Scientist: The target is an excinuclease from Kurthia zopfii, possibly just one domain of it. Excinucleases cut out damaged stretches of DNA during repair.
Target sequence: MNKRFKITKLDEQQNPTLTLEQCKEYFGTMPDFTYEDAFISKNKEGVTMTIKGDFFMWQIQDVSFPFRFFDGEIYVAVSHPIIMEKVQEIAGDLQAEFIEG
Starting binder, a 71-residue minibinder: SMTREEIRRRIRRASRRAGDPLPPEEVEALVDFAMSSEQLAEVVEQAVQSDPETTRRALRRLLRMILRAAQ

Predicted structure:
Amino acid sequence: MNKRFKITKLDEQQNPTLTLEQCKEYFGTMPDFTYEDAFISKNKEGVTMTIKGDFFMWQIQDVSFPFRFFDGEIYVAVSHPIIMEKVQEIAGDLQAEFIEG
Amino acid sequence: SMTREEIRRRIRRASRRAGDPLPPEEVEALVDFAMSSEQLAEVVEQAVQSDPETTRRALRRLLRMILRAAQ
């Protein structure tokens, strides 16, 4: 079960308001996250791809899970309840909402 | 990627080597965790390939996280 969630904080006009600076400040206080400006992934054919972007990598025992900031929102793939628990923690700390999609 | 049966076997073997044999329900929770994604499988693979004390700590930490998230 692999669902995509986003963490968002909308103003009255439904515009996302999180900024990269706010995210860097927040995640910078958390010892289990690191910021990366690129992410390495493999496509279905096994080809390695480097994706430039703003990634807050959550570390579980030296394995990283990307939380990607893009256009005022944070995106994450949720494959297990432990990831969902982290999403809820982050959303609470940022006074934001989490939405599937 | 490993099959469910291979992951189960490796977890059991590693926990016994660590002097901390896990009951079947805890083994299955770790198997389910490892089958959830390739990244979570990698977490378990790294844990079972470590020295016995590191393995024991890593598997117990994962179990605590899994059980807490199930509440």
Where does the binder sit?

Colleague: On a mostly greasy patch of the target: W58, I60, V63, S64, F65 and P66 on strands, P81, I82 and E85 on a helix, and N2, Q61, D62, S79 and H80 in loops. Binder helices 2, 3 and 4 face it. Every structure and every verdict here is a computer prediction, and no experiment stands behind any of them.

Scientist: Step 1 is F33L. F33 is on the binder's helix 2 and packs against the target's H80 and I82. A colleague thinks this variant binds more poorly than the starting design. Is that true?

Colleague: No, it is predicted to bind much more strongly, so L33 enters the reference. L33 still packs on H80 and I82, while A58, L62 and I66 on helix 4 lose contacts with Q61 and H80. The contact list therefore doesn't explain the gain. Perhaps the smaller, non-aromatic side chain simply suits this spot better.

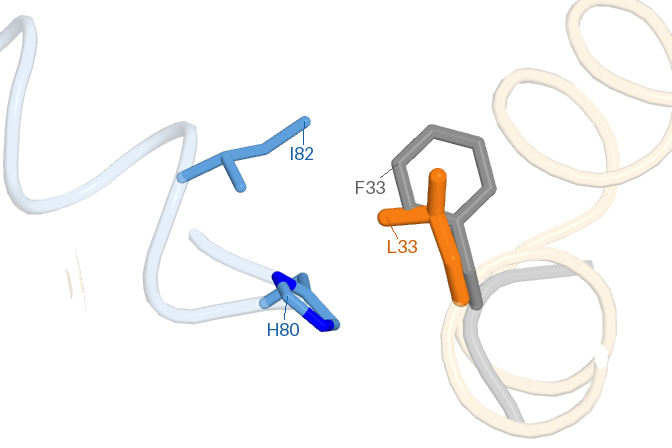
Close-up of F33L, with the old side chain in gray, the new one in orange and the target's H80 and I82 in blue. Dashes in these pictures mark polar contacts in a single prediction; some don't hold up in repeat predictions, and the text doesn't count them.

Scientist: Step 2 is L33I, at the same place, where L33 packs on H80 and I82. Stronger or weaker?

Colleague: Weaker, and by a wide margin in the prediction, so the reference keeps L33. I33 touches the same two target residues, and A58 even gains packing on Q61, so contacts don't account for the drop. Isoleucine is as greasy as leucine but branches closer to the backbone, and that difference in shape may be what matters.

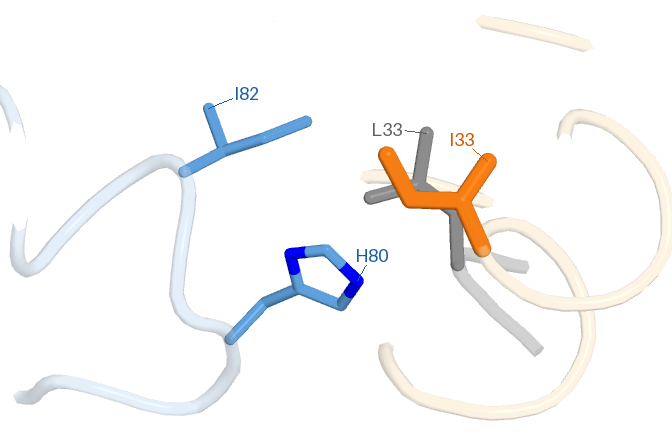
Close-up of L33I beside the target's H80 and I82.

Scientist: Step 3 combines L33Y, V43A and Q46A. L33 packs on H80 and I82. V43, on helix 3, packs on I60, Q61, V63 and F65. Q46, also on helix 3, only grazes Q61, D62 and V63. How would you characterise the impact on the bound state?

Colleague: It is predicted to be strongly destabilised, and the reference stands. The model gives no trustworthy placement for the variant, so there are no new contacts to read. V43A would give up greasy surface against a greasy part of the target, which may contribute, but the three changes can't be separated here.

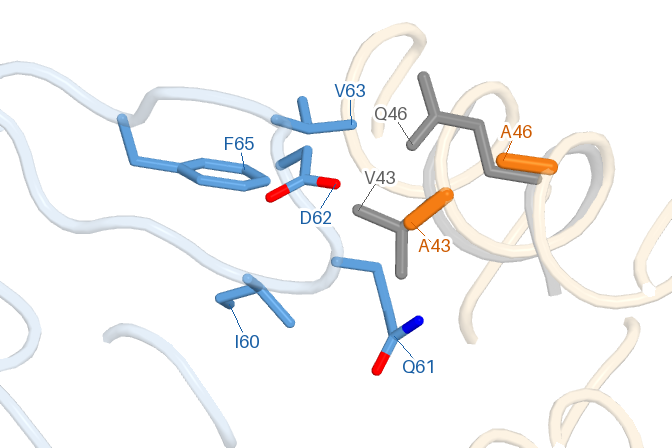
V43A and Q46A, laid onto the earlier design's pose, near the target's I60, Q61, D62, V63 and F65.

Scientist: Step 4 is E42L, L62T and R68Q. E42, on helix 3, packs on V63. On helix 4, L62 has slight contact with I60, and R68 forms a salt bridge with E85. My colleague expects poorer binding than the reference. Right?

Colleague: Your colleague is right, according to the prediction: binding is far weaker, and the reference is unchanged. Again the variant's position is too uncertain to read contacts from. R68Q swaps a positive side chain for a neutral one, so the salt bridge with the target's E85 can't survive. That is a plausible part of the loss, not a proven one, since three changes came together.

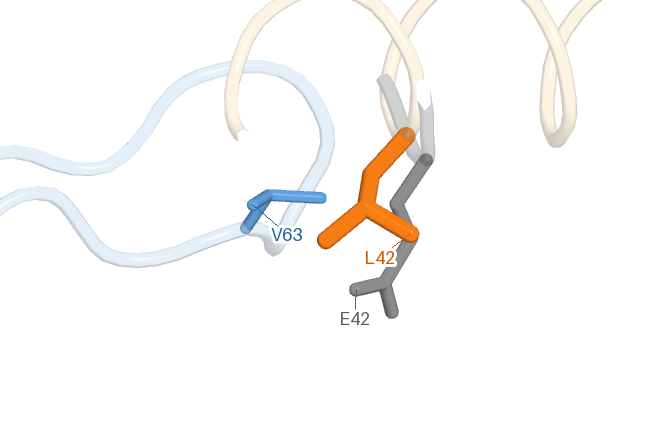
E42L, laid onto the earlier design's pose, near the target's V63.

Scientist: Step 5 is L40E, E42F and L62E. L40, on helix 3, packs on F65 and H80. E42 packs on V63, and L62 lightly touches I60. Which word fits the variant's binding, stronger or weaker?

Colleague: Weaker, by a large predicted margin, so nothing is carried forward. The interface isn't modelled with any confidence. L40E would put a negative charge where a greasy side chain meets the aromatic F65, and that probably hurts, though E42F and L62E could share the blame.

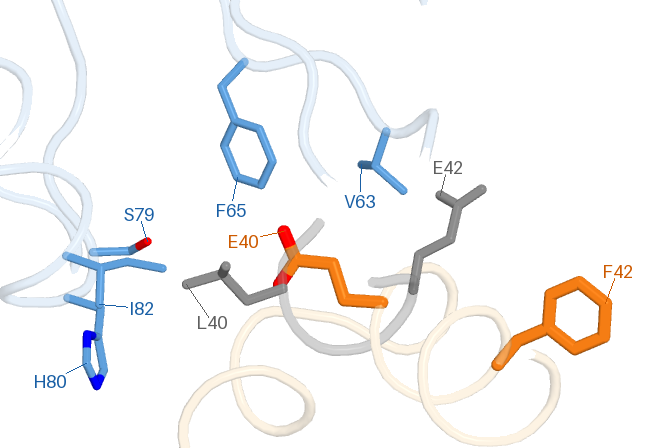
L40E and E42F, laid onto the earlier design's pose, with the target's V63, F65, S79, H80 and I82.

Scientist: Step 6 is L33Y by itself. L33 packs on H80 and I82. What does it do to the bound state?

Colleague: The prediction has it badly destabilised, and L33 stays in the reference. No reliable contacts can be listed for Y33. Tyrosine is bulkier than leucine and carries a polar hydroxyl, which may sit poorly beside I82. This also shows that L33Y alone is enough for a large predicted loss, so step 3 says little about V43A or Q46A.

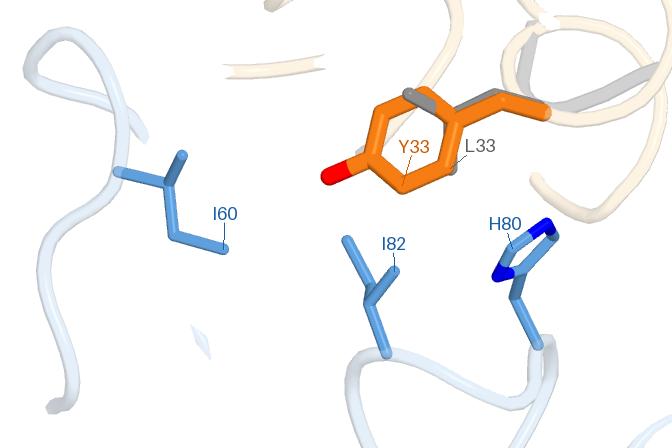
L33Y, laid onto the earlier design's pose, near the target's I60, H80 and I82.

Scientist: Step 7 is T3S, I7V and A58R. T3, in a loop, and I7, on helix 1, have no steady contact with the target. A58, on helix 4, has only a marginal touch on Q61. My colleague thinks the variant binds more poorly than the reference. Do you agree?

Colleague: No, the prediction has it binding more strongly, a plain improvement. All three changes join the reference. R58 now packs on Q61, Q39 adds packing on V63, and V43's backbone hydrogen-bonds to Q61. S3 and V7 still don't touch the target. The longer arginine may help by reaching polar Q61, but the three changes weren't tested apart.

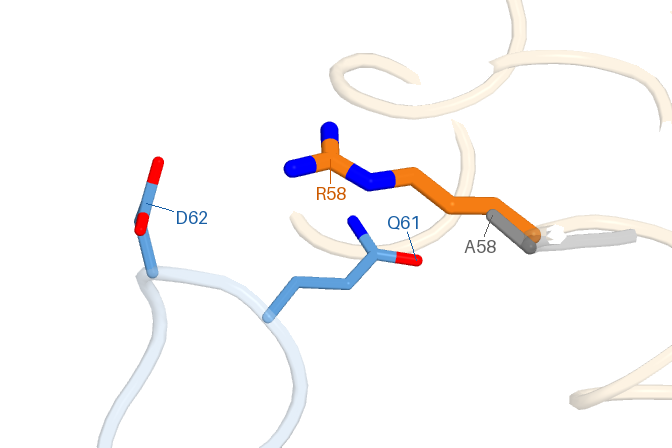
Close-up of A58R with the target's Q61 and D62.

Scientist: Step 8 is S36Q, Q39Y and L40I. S36, on helix 2, packs on S79 and H80. On helix 3, Q39 packs on V63 and F65 and its side chain hydrogen-bonds to the backbone of S64, while L40 packs on F65 and H80. Stronger or weaker?

Colleague: Weaker, and the predicted drop is large. The reference holds. The model can't place this variant convincingly. Q36 and Y39 are both bigger than the residues they replace, so crowding is a reasonable guess, but L40I is in the mix too.

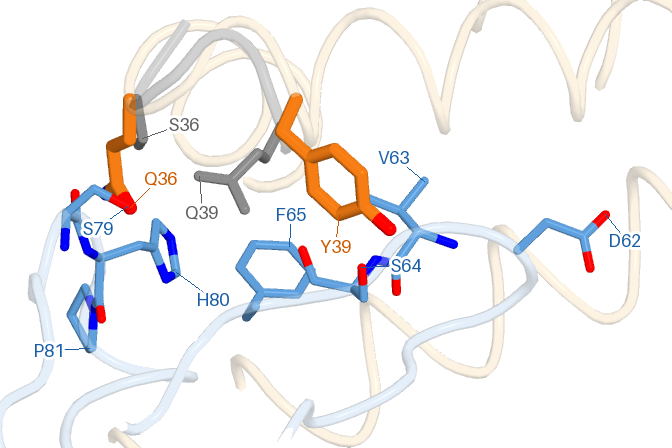
S36Q and Q39Y, laid onto the earlier design's pose, with the target's D62, V63, S64, F65, S79, H80 and P81.

Scientist: Step 9 is S37A, E42D and A69N. S37, in a loop, barely reaches S79. E42 packs on V63, and A69, on helix 4, packs on P81 and I82. How is the bound state affected?

Colleague: It is predicted to be heavily destabilised, so the reference doesn't move. No dependable contacts come with the variant. A69N replaces a small greasy residue with a larger polar one against P81 and I82, a poor match on paper. Whether it outweighs S37A or E42D can't be told.

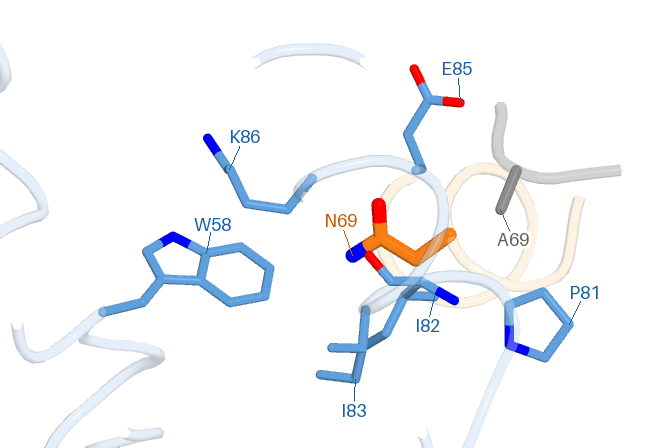
A69N, laid onto the earlier design's pose, with the target's W58, P81, I82, I83, E85 and K86.

Scientist: Step 10 is L33Y, Q39E and V43L. L33 packs on H80 and I82. Q39 packs on V63 and F65, with its side chain hydrogen-bonded to the S64 backbone. V43 packs on I60, V63 and F65, and its backbone hydrogen-bonds to Q61. Is my colleague right to expect poorer binding than the reference?

Colleague: Yes, much poorer in the prediction, and the reference stays put. The variant's pose can't be relied on. L33Y already caused a large predicted loss alone in step 6, so it could account for this one. Q39E and V43L remain unjudged.

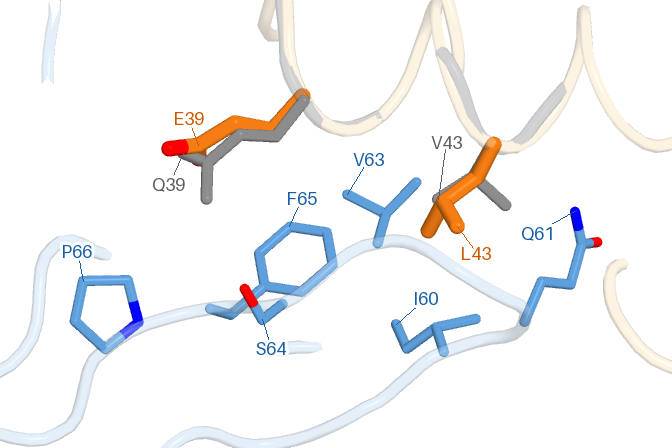
Q39E and V43L, laid onto the earlier design's pose, near the target's I60, Q61, V63, S64, F65 and P66.

Scientist: Step 11 is S15A. S15 is on helix 1 and has no steady contact with the target. Which is it, stronger or weaker?

Colleague: Neither; predicted binding is about equal, and the reference keeps S15. A15 doesn't contact the target either. A small change away from the interface would be expected to matter little.

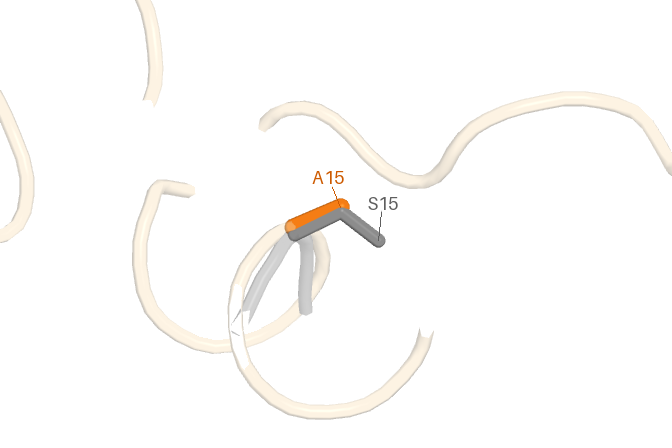
Close-up of S15A, with no target residue near enough to be drawn.

Scientist: Step 12 is Q39H alone. Q39 packs on V63 and F65, and its side chain hydrogen-bonds to the backbone of S64. What happens to the bound state?

Colleague: The prediction shows it strongly destabilised, so Q39 remains. No contacts for H39 can be trusted, which leaves the cause open. Histidine's ring is a different shape from glutamine's flexible chain and may not fit here.

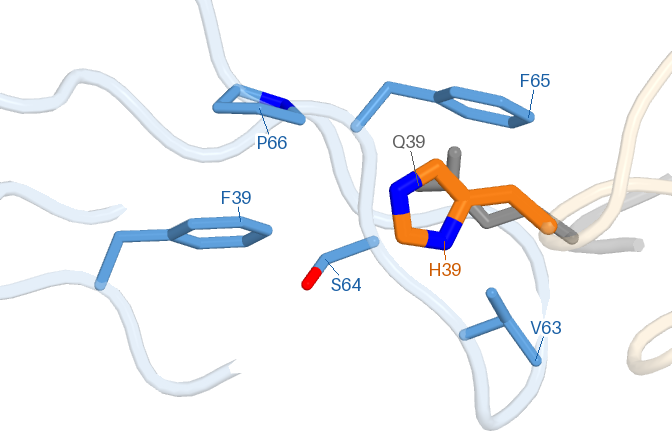
Close-up of Q39H with the target's F39, V63, S64, F65 and P66.

Scientist: Step 13 is Q46L. Q46, on helix 3, hydrogen-bonds to Q61 and, through its side chain, to the backbone of D62. My colleague thinks the variant binds more poorly than the reference. Is that so?

Colleague: No, the two are predicted to be comparable, and the reference keeps Q46. L46 makes only faint contact with Q61, D62 and V63. Q39 loses its packing on V63, and V43 its backbone hydrogen bond to Q61. In exchange, R58 forms a salt bridge with D62 and a backbone hydrogen bond to Q61, and L62 packs on Q61. Leucine's side chain can't hydrogen-bond, but the new R58 contacts may make up for that.

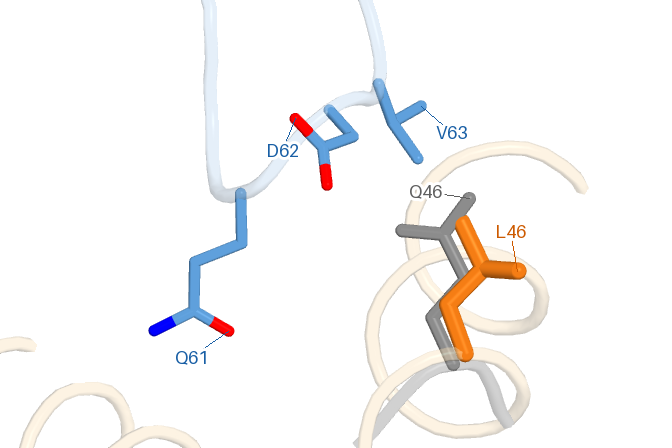
Close-up of Q46L with the target's Q61, D62 and V63.

Scientist: Step 14 is L33A, L40V and E42M. L33 packs on H80 and I82, L40 on F65 and H80, and E42 on V63. Would you call the variant's binding stronger or weaker?

Colleague: Weaker, with a large predicted loss, and the reference is untouched. The modelled interface is too doubtful to describe. Alanine and valine are both smaller than leucine, so greasy contact with the target has probably shrunk, though E42M can't be ruled out as a cause.

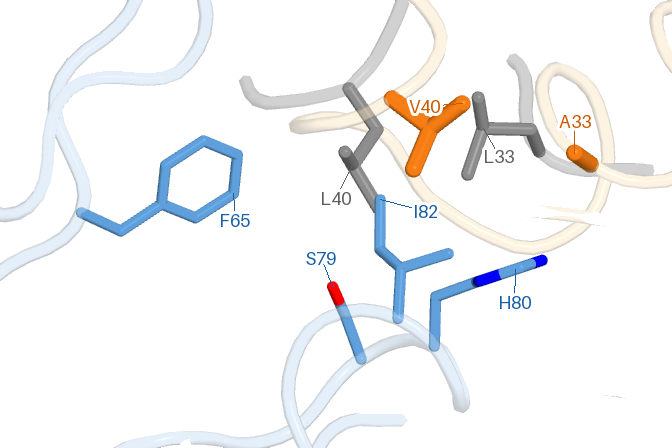
Close-up of L33A and L40V with the target's F65, S79, H80 and I82.

Scientist: Step 15 is Q39T. Q39 packs on V63 and F65, and its side chain hydrogen-bonds to the S64 backbone. How does the change affect the bound state?

Colleague: It is predicted to leave it essentially unaltered, and the reference keeps Q39. T39 still packs on F65 but loses V63 and the bond to S64. L40 and V43 also let go of F65, and V43 drops its backbone bond to Q61. Meanwhile R58 gains a salt bridge with D62 and hydrogen bonds to Q61. Those gains may offset the losses. It also suggests that losing the S64 bond isn't enough to explain step 12.

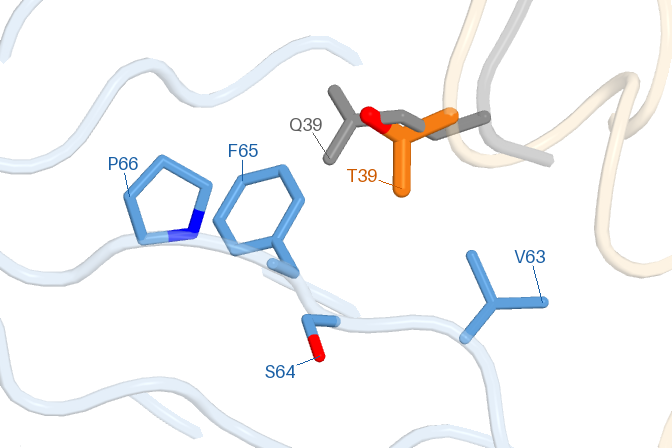
Close-up of Q39T with the target's V63, S64, F65 and P66.

Scientist: Step 16 is Q39E, E42D and M65T. Q39 packs on V63 and F65 and bonds to the S64 backbone, E42 packs on V63, and M65, on helix 4, packs on W58 and I82. My colleague says it binds more poorly than the reference. True?

Colleague: True, as far as the prediction goes: binding is far weaker, and the reference stays as it was. The variant has no placement worth interpreting. M65T trades a long greasy side chain for a short, more polar one beside W58 and I82, which may well cost binding, but the other two changes can't be cleared.

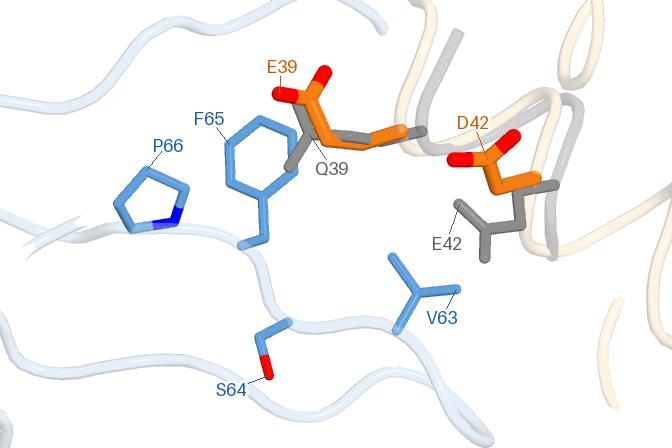
Close-up of Q39E and E42D with the target's V63, S64, F65 and P66.

Scientist: So which design comes out on top?

Colleague: The reference from step 7, carrying F33L, T3S, I7V and A58R. It is predicted to bind far better than the starting design.
Best design: SMSREEVRRRIRRASRRAGDPLPPEEVEALVDLAMSSEQLAEVVEQAVQSDPETTRRRLRRLLRMILRAAQ

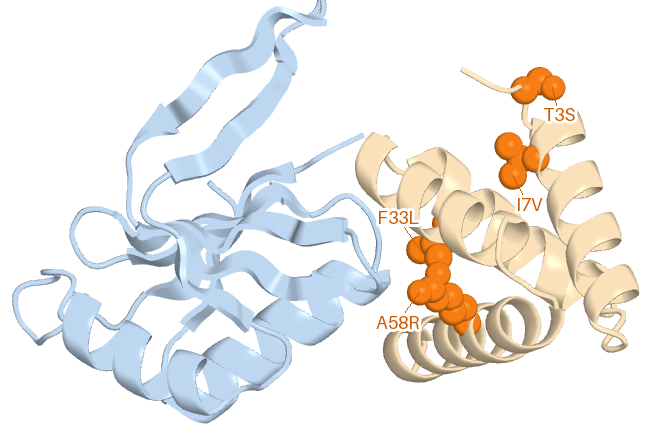
The whole final complex, with the target in pale blue, the binder in pale orange, and the side chains that differ from the start as orange spheres.

Scientist: What does this target want from a binder, then?

Colleague: The predictions favor a greasy core with polar contacts around it. Position 33 gives the clearest lesson: leucine is preferred against H80 and I82, phenylalanine is workable but much weaker, and isoleucine and tyrosine each fail alone. Touching the right residues isn't enough; shape seems to count.

Around it, L40 on F65 and H80, V43 on I60, V63 and F65, M65 on W58 and I82, and small A69 on P81 and I82 are best kept greasy. That advice is softer, because changes there were only tried in groups. The same doubt covers E42 beside V63, where every replacement came with others, and R68, whose positive charge pairs with E85.

At the polar edge, position 58 seems to suit a long, positive side chain that can reach Q61 and sometimes D62, though A58R was never isolated. Position 46 is forgiving: glutamine and leucine come out level. Position 39 is selective: glutamine and threonine are about equal, histidine fails alone, and tyrosine and glutamate appear only in failing groups.

So the predictions advise against swapping leucine 33 even for close relatives, and suggest caution about putting charge or extra polarity into the greasy core. S15, away from the interface, can become alanine with little predicted effect.